# A nanobody at the acidic loop of Gsl4224

An aspartate stands out on the surface of Gsl4224, a protein from Gloeobacter. It lies in a loop, next to a tryptophan and close to several more carboxylates, and a nanobody is modelled against this site. All structures and binding outcomes described here are computed, and none comes from an assay.

Target sequence: MTVTLQKVETEIIEILMEMTADWDLDVEQIQPQTSLVEELEFASIDYVHLVVEIEEHFQRKLDFSELILRDGKYVSDISVQELVNFVTRKLNQD

Starting nanobody, numbered sequentially along the chain: QVQLQESGGGLVQAGGSLRLSCAASGNTAGLRRMGWYRQAPGKEREFVAAIGRRGRPYYADSVKGRFTISRDNAKNTVYLQMNSLKPEDTAVYYCASINDGYWGQGTQVTVSS

The predicted pose of the binder on its target:
Amino acid sequence: MTVTLQKVETEIIEILMEMTADWDLDVEQIQPQTSLVEELEFASIDYVHLVVEIEEHFQRKLDFSELILRDGKYVSDISVQELVNFVTRKLNQD
Amino acid sequence: QVQLQESGGGLVQAGGSLRLSCAASGNTAGLRRMGWYRQAPGKEREFVAAIGRRGRPYYADSVKGRFTISRDNAKNTVYLQMNSLKPEDTAVYYCASINDGYWGQGTQVTVSS
């Protein structure tokens, strides 16, 4: 299976827009540099929700622990670009 | 400062219904997303449902289709309508402000078989 970064980015941004529609964020547009915690105000439940939405959308299990953990420690924040890069890589490996 | 107070818990037979309420008081103008969590004996606290200020809900898979979260912003109150209750729903239910760190004291829900 081959997907482009551009296609994945578009679909991830749509998922994030739908998830955050009722959150009253200050962010006007979600862009590749947008941070999930600092700008989108993700709580821990939101990561679980996001994983479910992405994996249902693409019909794939993507092992998001690789994204959330770095050297055995939780990362403090993730950009949209980092998320898109991860999902694109995992989709093209399988 | 915000105080959250849950009410409406109790004992109910399997298949029954309960409606929980969470009244917010104090400096409530900045509250946005509100939610319900629950903790069964010997288990970790788990997410149940959340609702945004304009009423968009999100549910854990285990309760989807059976529970309905709603809110009345004029009363600063969030509700959880729980239908088709199962013994596995037995827990202390906590109201919380999702991003602001306020928690209620909890209300016990016990579902007998």

The aspartate is target Asp22, and the binder's CDR2 surrounds it, donating backbone hydrogen bonds from Arg54, Gly55 and Arg56. Binder Arg32, Arg33, Arg53 and Arg54 form salt bridges with target Glu41, Asp46, Asp24 and Asp22, respectively. On an adjoining target helix, Ile45 meets binder Tyr37, Phe47 and Ile98, while His49 meets binder Tyr58.

Each mutant carries binder mutations and is compared with the template, the best design up to that point.

## CDR2 and the loop aspartates

The mutant p.Gly52Ser/p.Arg56Lys underperforms the starting design in silico. Ser52 adds a hydrogen bond to target Asp22, but Lys56 only grazes target Glu18 and Asp22, where arginine made hydrogen bonds. Binder Arg54 and Gly55 also lose their backbone bonds to Asp22, so the new bond seems a poor exchange. The template is unchanged.

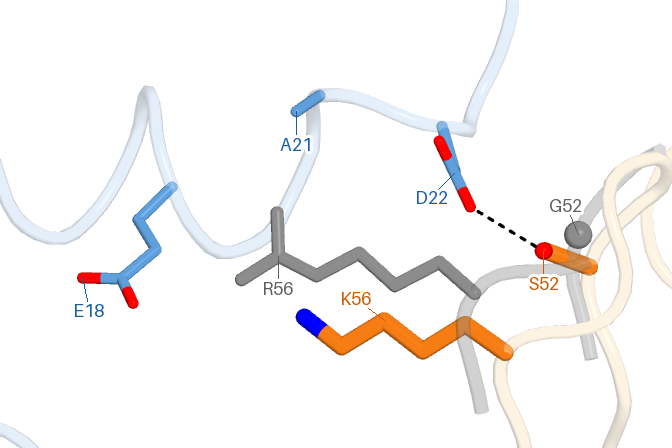
Binder p.Gly52Ser/p.Arg56Lys near target Glu18, Ala21 and Asp22, with old side chains gray, new ones orange and target residues blue. In every panel, a dashed line is a polar contact in that particular model; the text follows the consensus of the predictions, so the two can differ.

With p.Arg32Lys/p.Arg56Ile, the nanobody is predicted to bind more tightly. In CDR1, Lys32 keeps the salt bridge to target Glu41 and adds a hydrogen bond to the backbone of target Asp24. Ile56 gives up target Glu18 but still lies against Asp22 and bonds to it through the backbone. Either mutation could be responsible, and both enter the template.

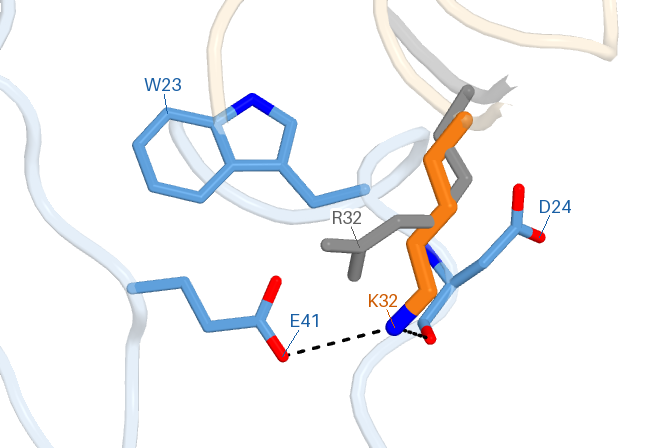
Binder p.Arg32Lys with target Trp23, Asp24 and Glu41.

The calculation strongly disfavors p.Gly55Gln/p.Tyr58Asn. It yields no reliable complex, so only the former contacts can guide an explanation. Gly55 donated a backbone bond to target Asp22, perhaps in a conformation that suits glycine best. Tyr58 rested against target His49, with a ring that asparagine lacks. The template stays.

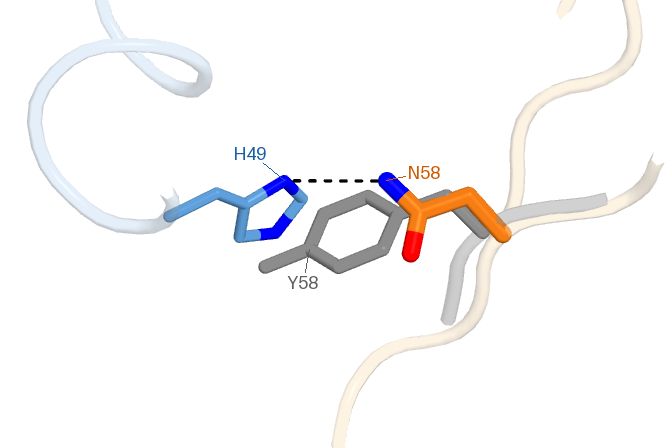
Binder p.Tyr58Asn beside target His49.

## CDR1 and the neighboring carboxylates

The mutant p.Lys32Asn/p.Gly55Asp is predicted to bind far more weakly, and its placement is uncertain. Neutral Asn32 cannot reproduce the lysine's salt bridge to target Glu41. Asp55 puts a negative charge where the binder's backbone met target Asp22, which may add repulsion to any strain from losing glycine. Neither is kept.

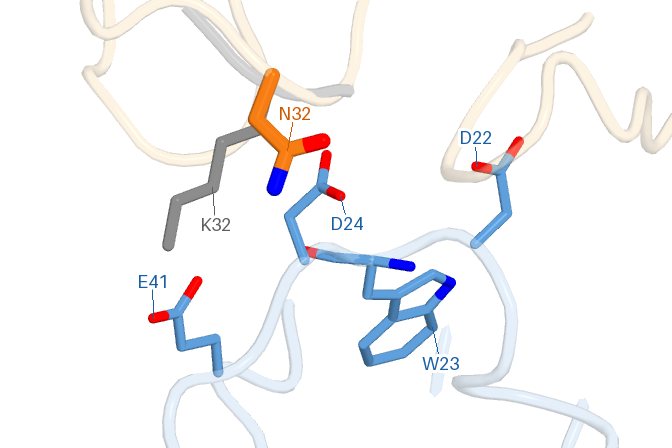
Binder p.Lys32Asn, laid onto the template's pose, with target Asp22, Trp23, Asp24 and Glu41.

The pair p.Lys32His/p.Ile56Arg underperforms by a wide margin in silico and is set aside. No dependable binding mode emerges. Arg56 was compatible with the starting complex, which casts some suspicion on His32: shorter than lysine and mostly uncharged, it is a doubtful partner for target Glu41. The two effects are not separated, however.

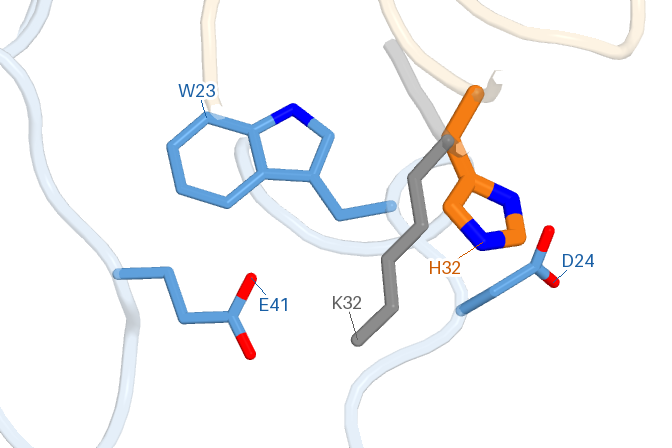
Binder p.Lys32His with target Trp23, Asp24 and Glu41.

## Around Asp22 and the adjoining helix

Much worse binding is predicted for p.Arg53Ser/p.Ile98Leu, leaving the template as it is. The model cannot place this mutant with confidence. In the template, Arg53 only brushes target Asp22 and Asp24, while CDR3 Ile98 sits against target Ile45. Less positive charge or a differently branched side chain might matter, but these contacts hardly explain so large a loss.

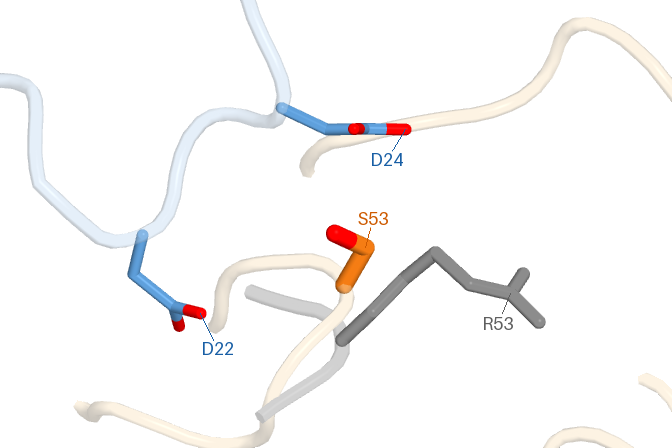
Binder p.Arg53Ser near target Asp22 and Asp24.

The mutant p.Gly52Phe/p.Arg54Lys is heavily disfavored by the calculation and goes no further. Its docking is unresolved. Gly52 lay just within reach of target Asp22, where a phenyl ring may not fit. Arg54 bonded to the backbone of target Ala21 and formed salt bridges with Asp22 and Asp24, an arrangement that lysine may not copy despite its equal charge.

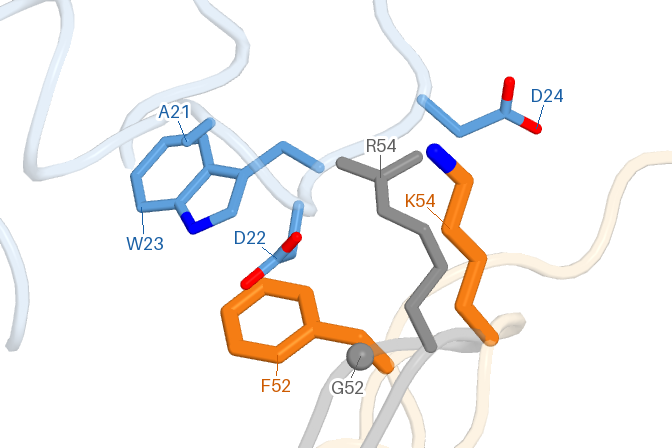
Binder p.Gly52Phe/p.Arg54Lys with target Ala21, Asp22, Trp23 and Asp24.

For p.Arg33Glu/p.Tyr58Trp, predicted binding is far weaker, with no trustworthy structure. Arg33 lay against target Trp23 and paired with Asp46, so glutamate would turn an attraction into a likely repulsion. Trp58 remains aromatic but needs more room beside target His49 than tyrosine does. The template is retained.

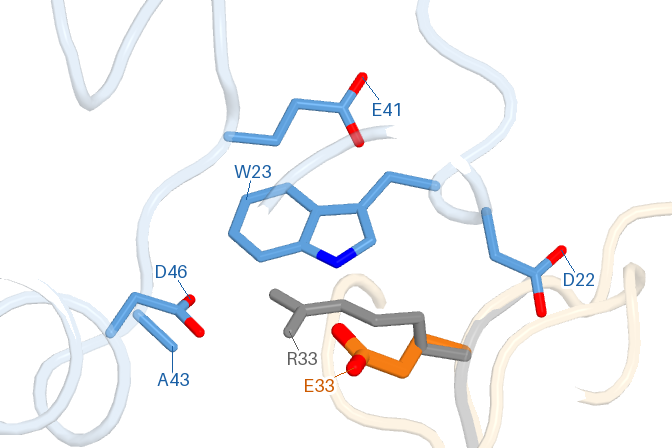
Binder p.Arg33Glu, laid onto the template's pose, with target Trp23, Glu41 and Asp46.

The mutant p.Ile56Lys/p.Tyr58Arg greatly underperforms in silico and is dropped. It finds no convincing orientation. Flexible cations replace the isoleucine against target Asp22 and the ring against target His49. An acidic target might be expected to welcome them, but net charge appears to be a poor guide here.

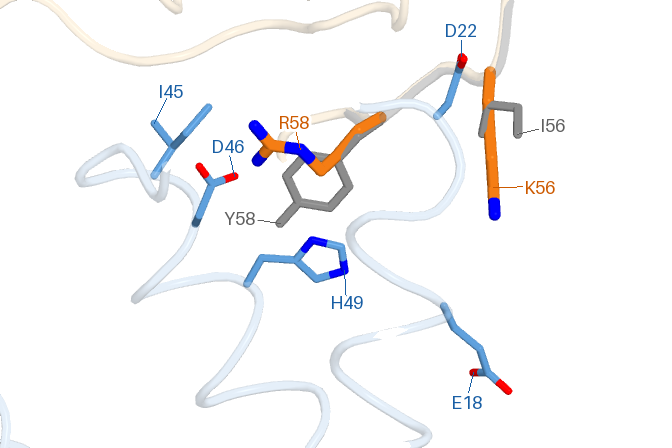
Binder p.Ile56Lys/p.Tyr58Arg, laid onto the template's pose, with target Glu18, Asp22, Asp46 and His49.

## The CDR2 turn and CDR3

The mutant p.Arg54Gln/p.Gly101Asp is favored by the calculation. Gln54 gives up the arginine's salt bridges and its bond to target Ala21, yet keeps the backbone bond and close contact with Asp22. Binder Arg53 gains a backbone bond to that same aspartate, suggesting that the turn settles more closely around it. CDR3 position 101 has no persistent target contact before or after, though an indirect contribution cannot be excluded. Both mutations join the template.

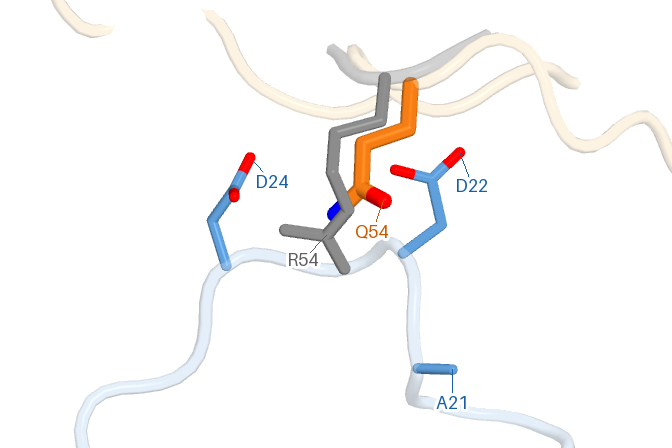
Binder p.Arg54Gln with target Ala21, Asp22 and Asp24.

Against this template, p.Ile56Arg/p.Ile98Gly is predicted to bind much worse and is not adopted. The complex is too uncertain to read. Gly98 removes the side chain that helped cover target Ile45, plausibly weakening the hydrophobic part of the interface, while Arg56 replaces the isoleucine lying against target Asp22.

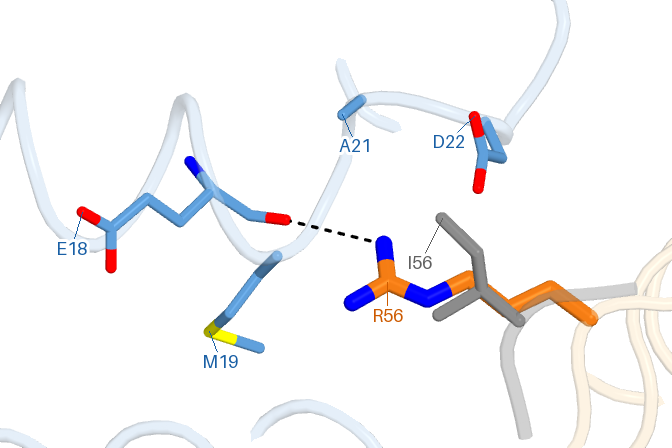
Binder p.Ile56Arg near target Glu18, Met19, Ala21 and Asp22.

The calculation also scores p.Gly52Lys/p.Ile56His, and disfavors it sharply. No credible arrangement is found. Lys52 brings a long side chain to a spot beside target Asp22 that held none, and His56 swaps a branched hydrocarbon for a polar ring. Crowding of the turn is one possible cause. The template stands.

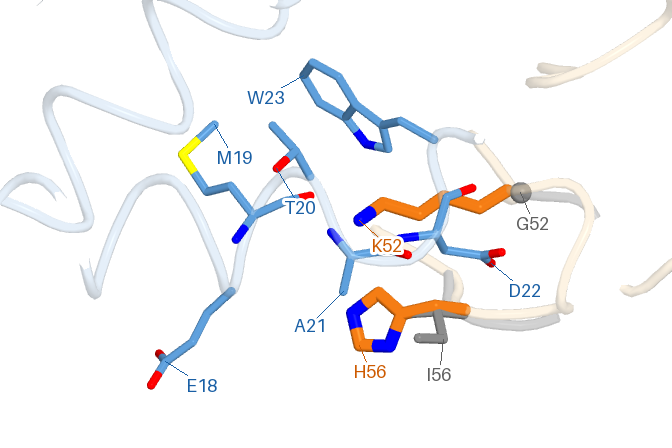
Binder p.Gly52Lys/p.Ile56His, laid onto the template's pose, with target residues Glu18 through Trp23.

The mutant p.Arg33Gln/p.Ile56Val falls far below the template in silico and is discarded. Its position on the target is again unsettled. Val56 is only one carbon smaller than isoleucine, whereas Gln33 removes the charge that paired with target Asp46 and shortens the side chain beside Trp23. Position 33 is the likelier cause, although this remains an inference.

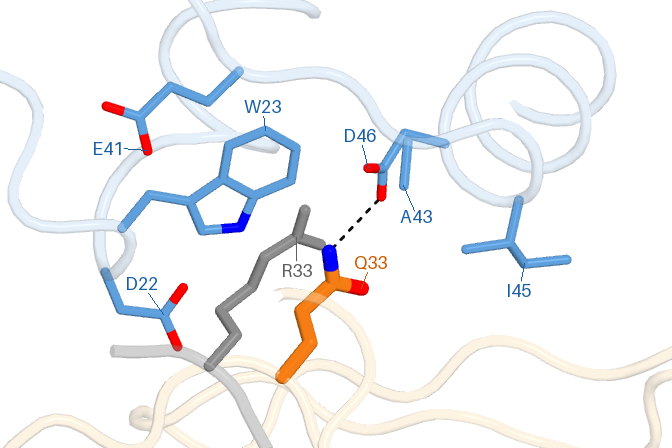
Binder p.Arg33Gln with target Trp23, Glu41 and Asp46.

## The backbone bonds to Asp22

With p.Gln54Lys/p.Ile56Arg, binding is predicted to be much weaker. Lys54 keeps the glutamine's contacts with target Asp22, and Arg56 adds a salt bridge and a hydrogen bond to target Glu18. Binder Arg53, however, loses its backbone bond to Asp22. Reaching Glu18 apparently does not compensate for a disturbed turn, and the template is kept.

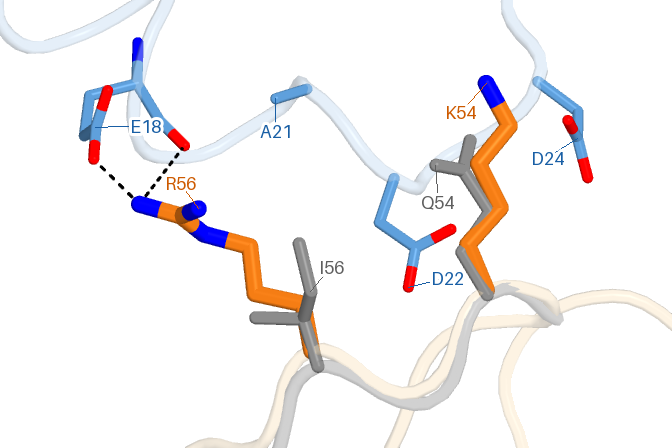
Binder p.Gln54Lys/p.Ile56Arg with target Glu18, Ala21, Asp22 and Asp24.

The mutant p.Gly52Ser/p.Ile56Ala underperforms severely in silico and is not carried forward. Both new side chains touch target Asp22, but the backbone bonds to it from binder positions 53 through 56 all disappear. Binder Arg33 gains a bond to the backbone of target Glu41, evidently too little in return. As in the earlier Ser52 mutant, a side chain here accompanies a loosened hold on the aspartate.

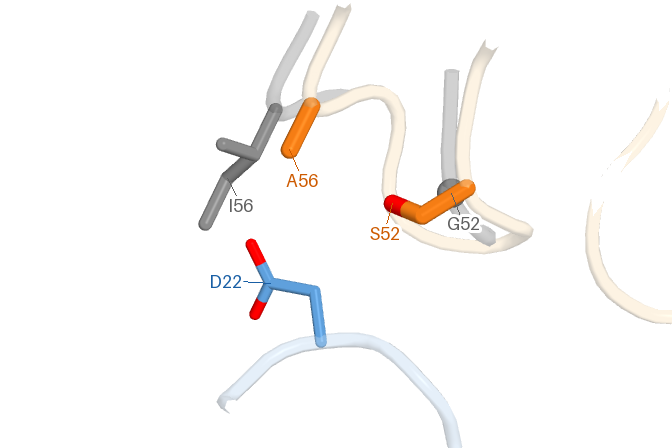
Binder p.Gly52Ser/p.Ile56Ala around target Asp22.

Far worse binding is predicted for p.Arg53Ile/p.Gln54Arg, so the template remains. Ile53 still bonds to target Asp22 through its backbone, but merely rests against target Asp24, with which the template's Arg53 forms a salt bridge. Arg54 recovers its bond to target Ala21 and its salt bridge with Asp22. A nonpolar group against Asp24 may be costly, though the contacts only partly account for the size of the drop.

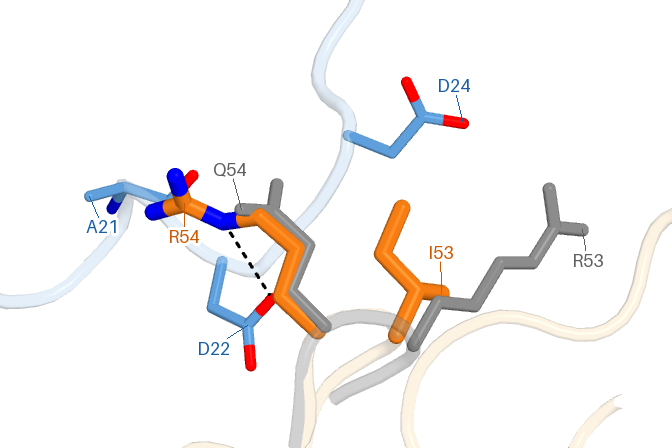
Binder p.Arg53Ile/p.Gln54Arg with target Ala21, Asp22 and Asp24.

The mutant p.Gly52Ala/p.Tyr58Lys is strongly disfavored by the calculation and is rejected. Ala52 presses on target Asp22, and Lys58 still contacts target His49. Elsewhere, binder Arg53 and Gln54 lose their backbone bonds to Asp22, and binder Ile98 leaves target Ile45. Even a methyl group at position 52 may displace the turn, although the lost tyrosine ring could also contribute.

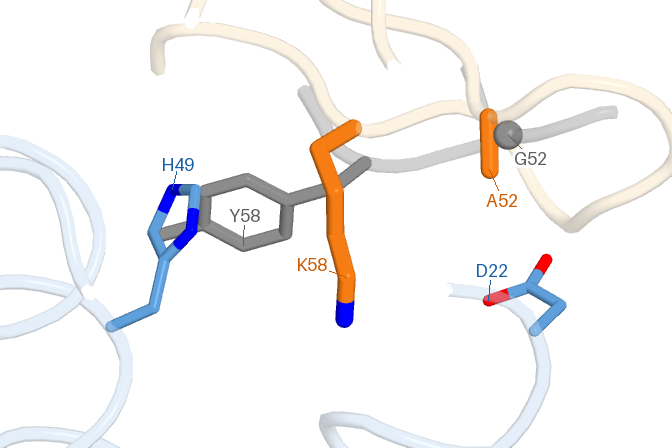
Binder p.Gly52Ala/p.Tyr58Lys with target Asp22 and His49.

## The complete interface

The best design is p.Arg32Lys/p.Arg54Gln/p.Arg56Ile/p.Gly101Asp. It far outperforms the starting nanobody in silico, and its interface is modelled with confidence.

Final sequence: QVQLQESGGGLVQAGGSLRLSCAASGNTAGLKRMGWYRQAPGKEREFVAAIGRQGIPYYADSVKGRFTISRDNAKNTVYLQMNSLKPEDTAVYYCASINDDYWGQGTQVTVSS

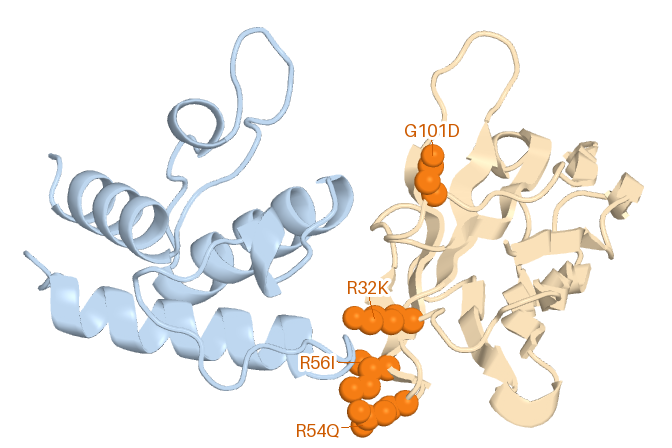
The final complex, with the target pale blue, the binder pale orange and side chains that differ from the start shown as orange spheres.

Because every mutant changes two residues, preferences at single positions are inferred. Above all, the predictions favor a CDR2 turn that offers target Asp22 backbone hydrogen bonds from binder positions 53 through 56. They favor glycine at 52 and 55, with neutral glutamine at 54 and branched, nonpolar isoleucine at 56 lying against the aspartate.

Positive charge is favored where it has a particular partner: binder Lys32 with target Glu41, Arg33 with Asp46 beside Trp23, and Arg53 with Asp24. On the helix, the modelled interface relies on hydrophobic cover of target Ile45 by binder Tyr37, Phe47 and Ile98, and on Tyr58 against target His49. Binder Asn99 adds a bond to the backbone of target Glu41. Tyr37, Phe47 and Asn99 are never varied, and Asp101 has no demonstrated role.

The predictions argue against side chains at 52 or 55, loss of charge at 32, 33 or 53, and replacement of Tyr58 or Ile98. They also discourage adding cations at 54, 56 or 58 simply because the target is acidic, especially when the new contacts cost backbone bonds to Asp22.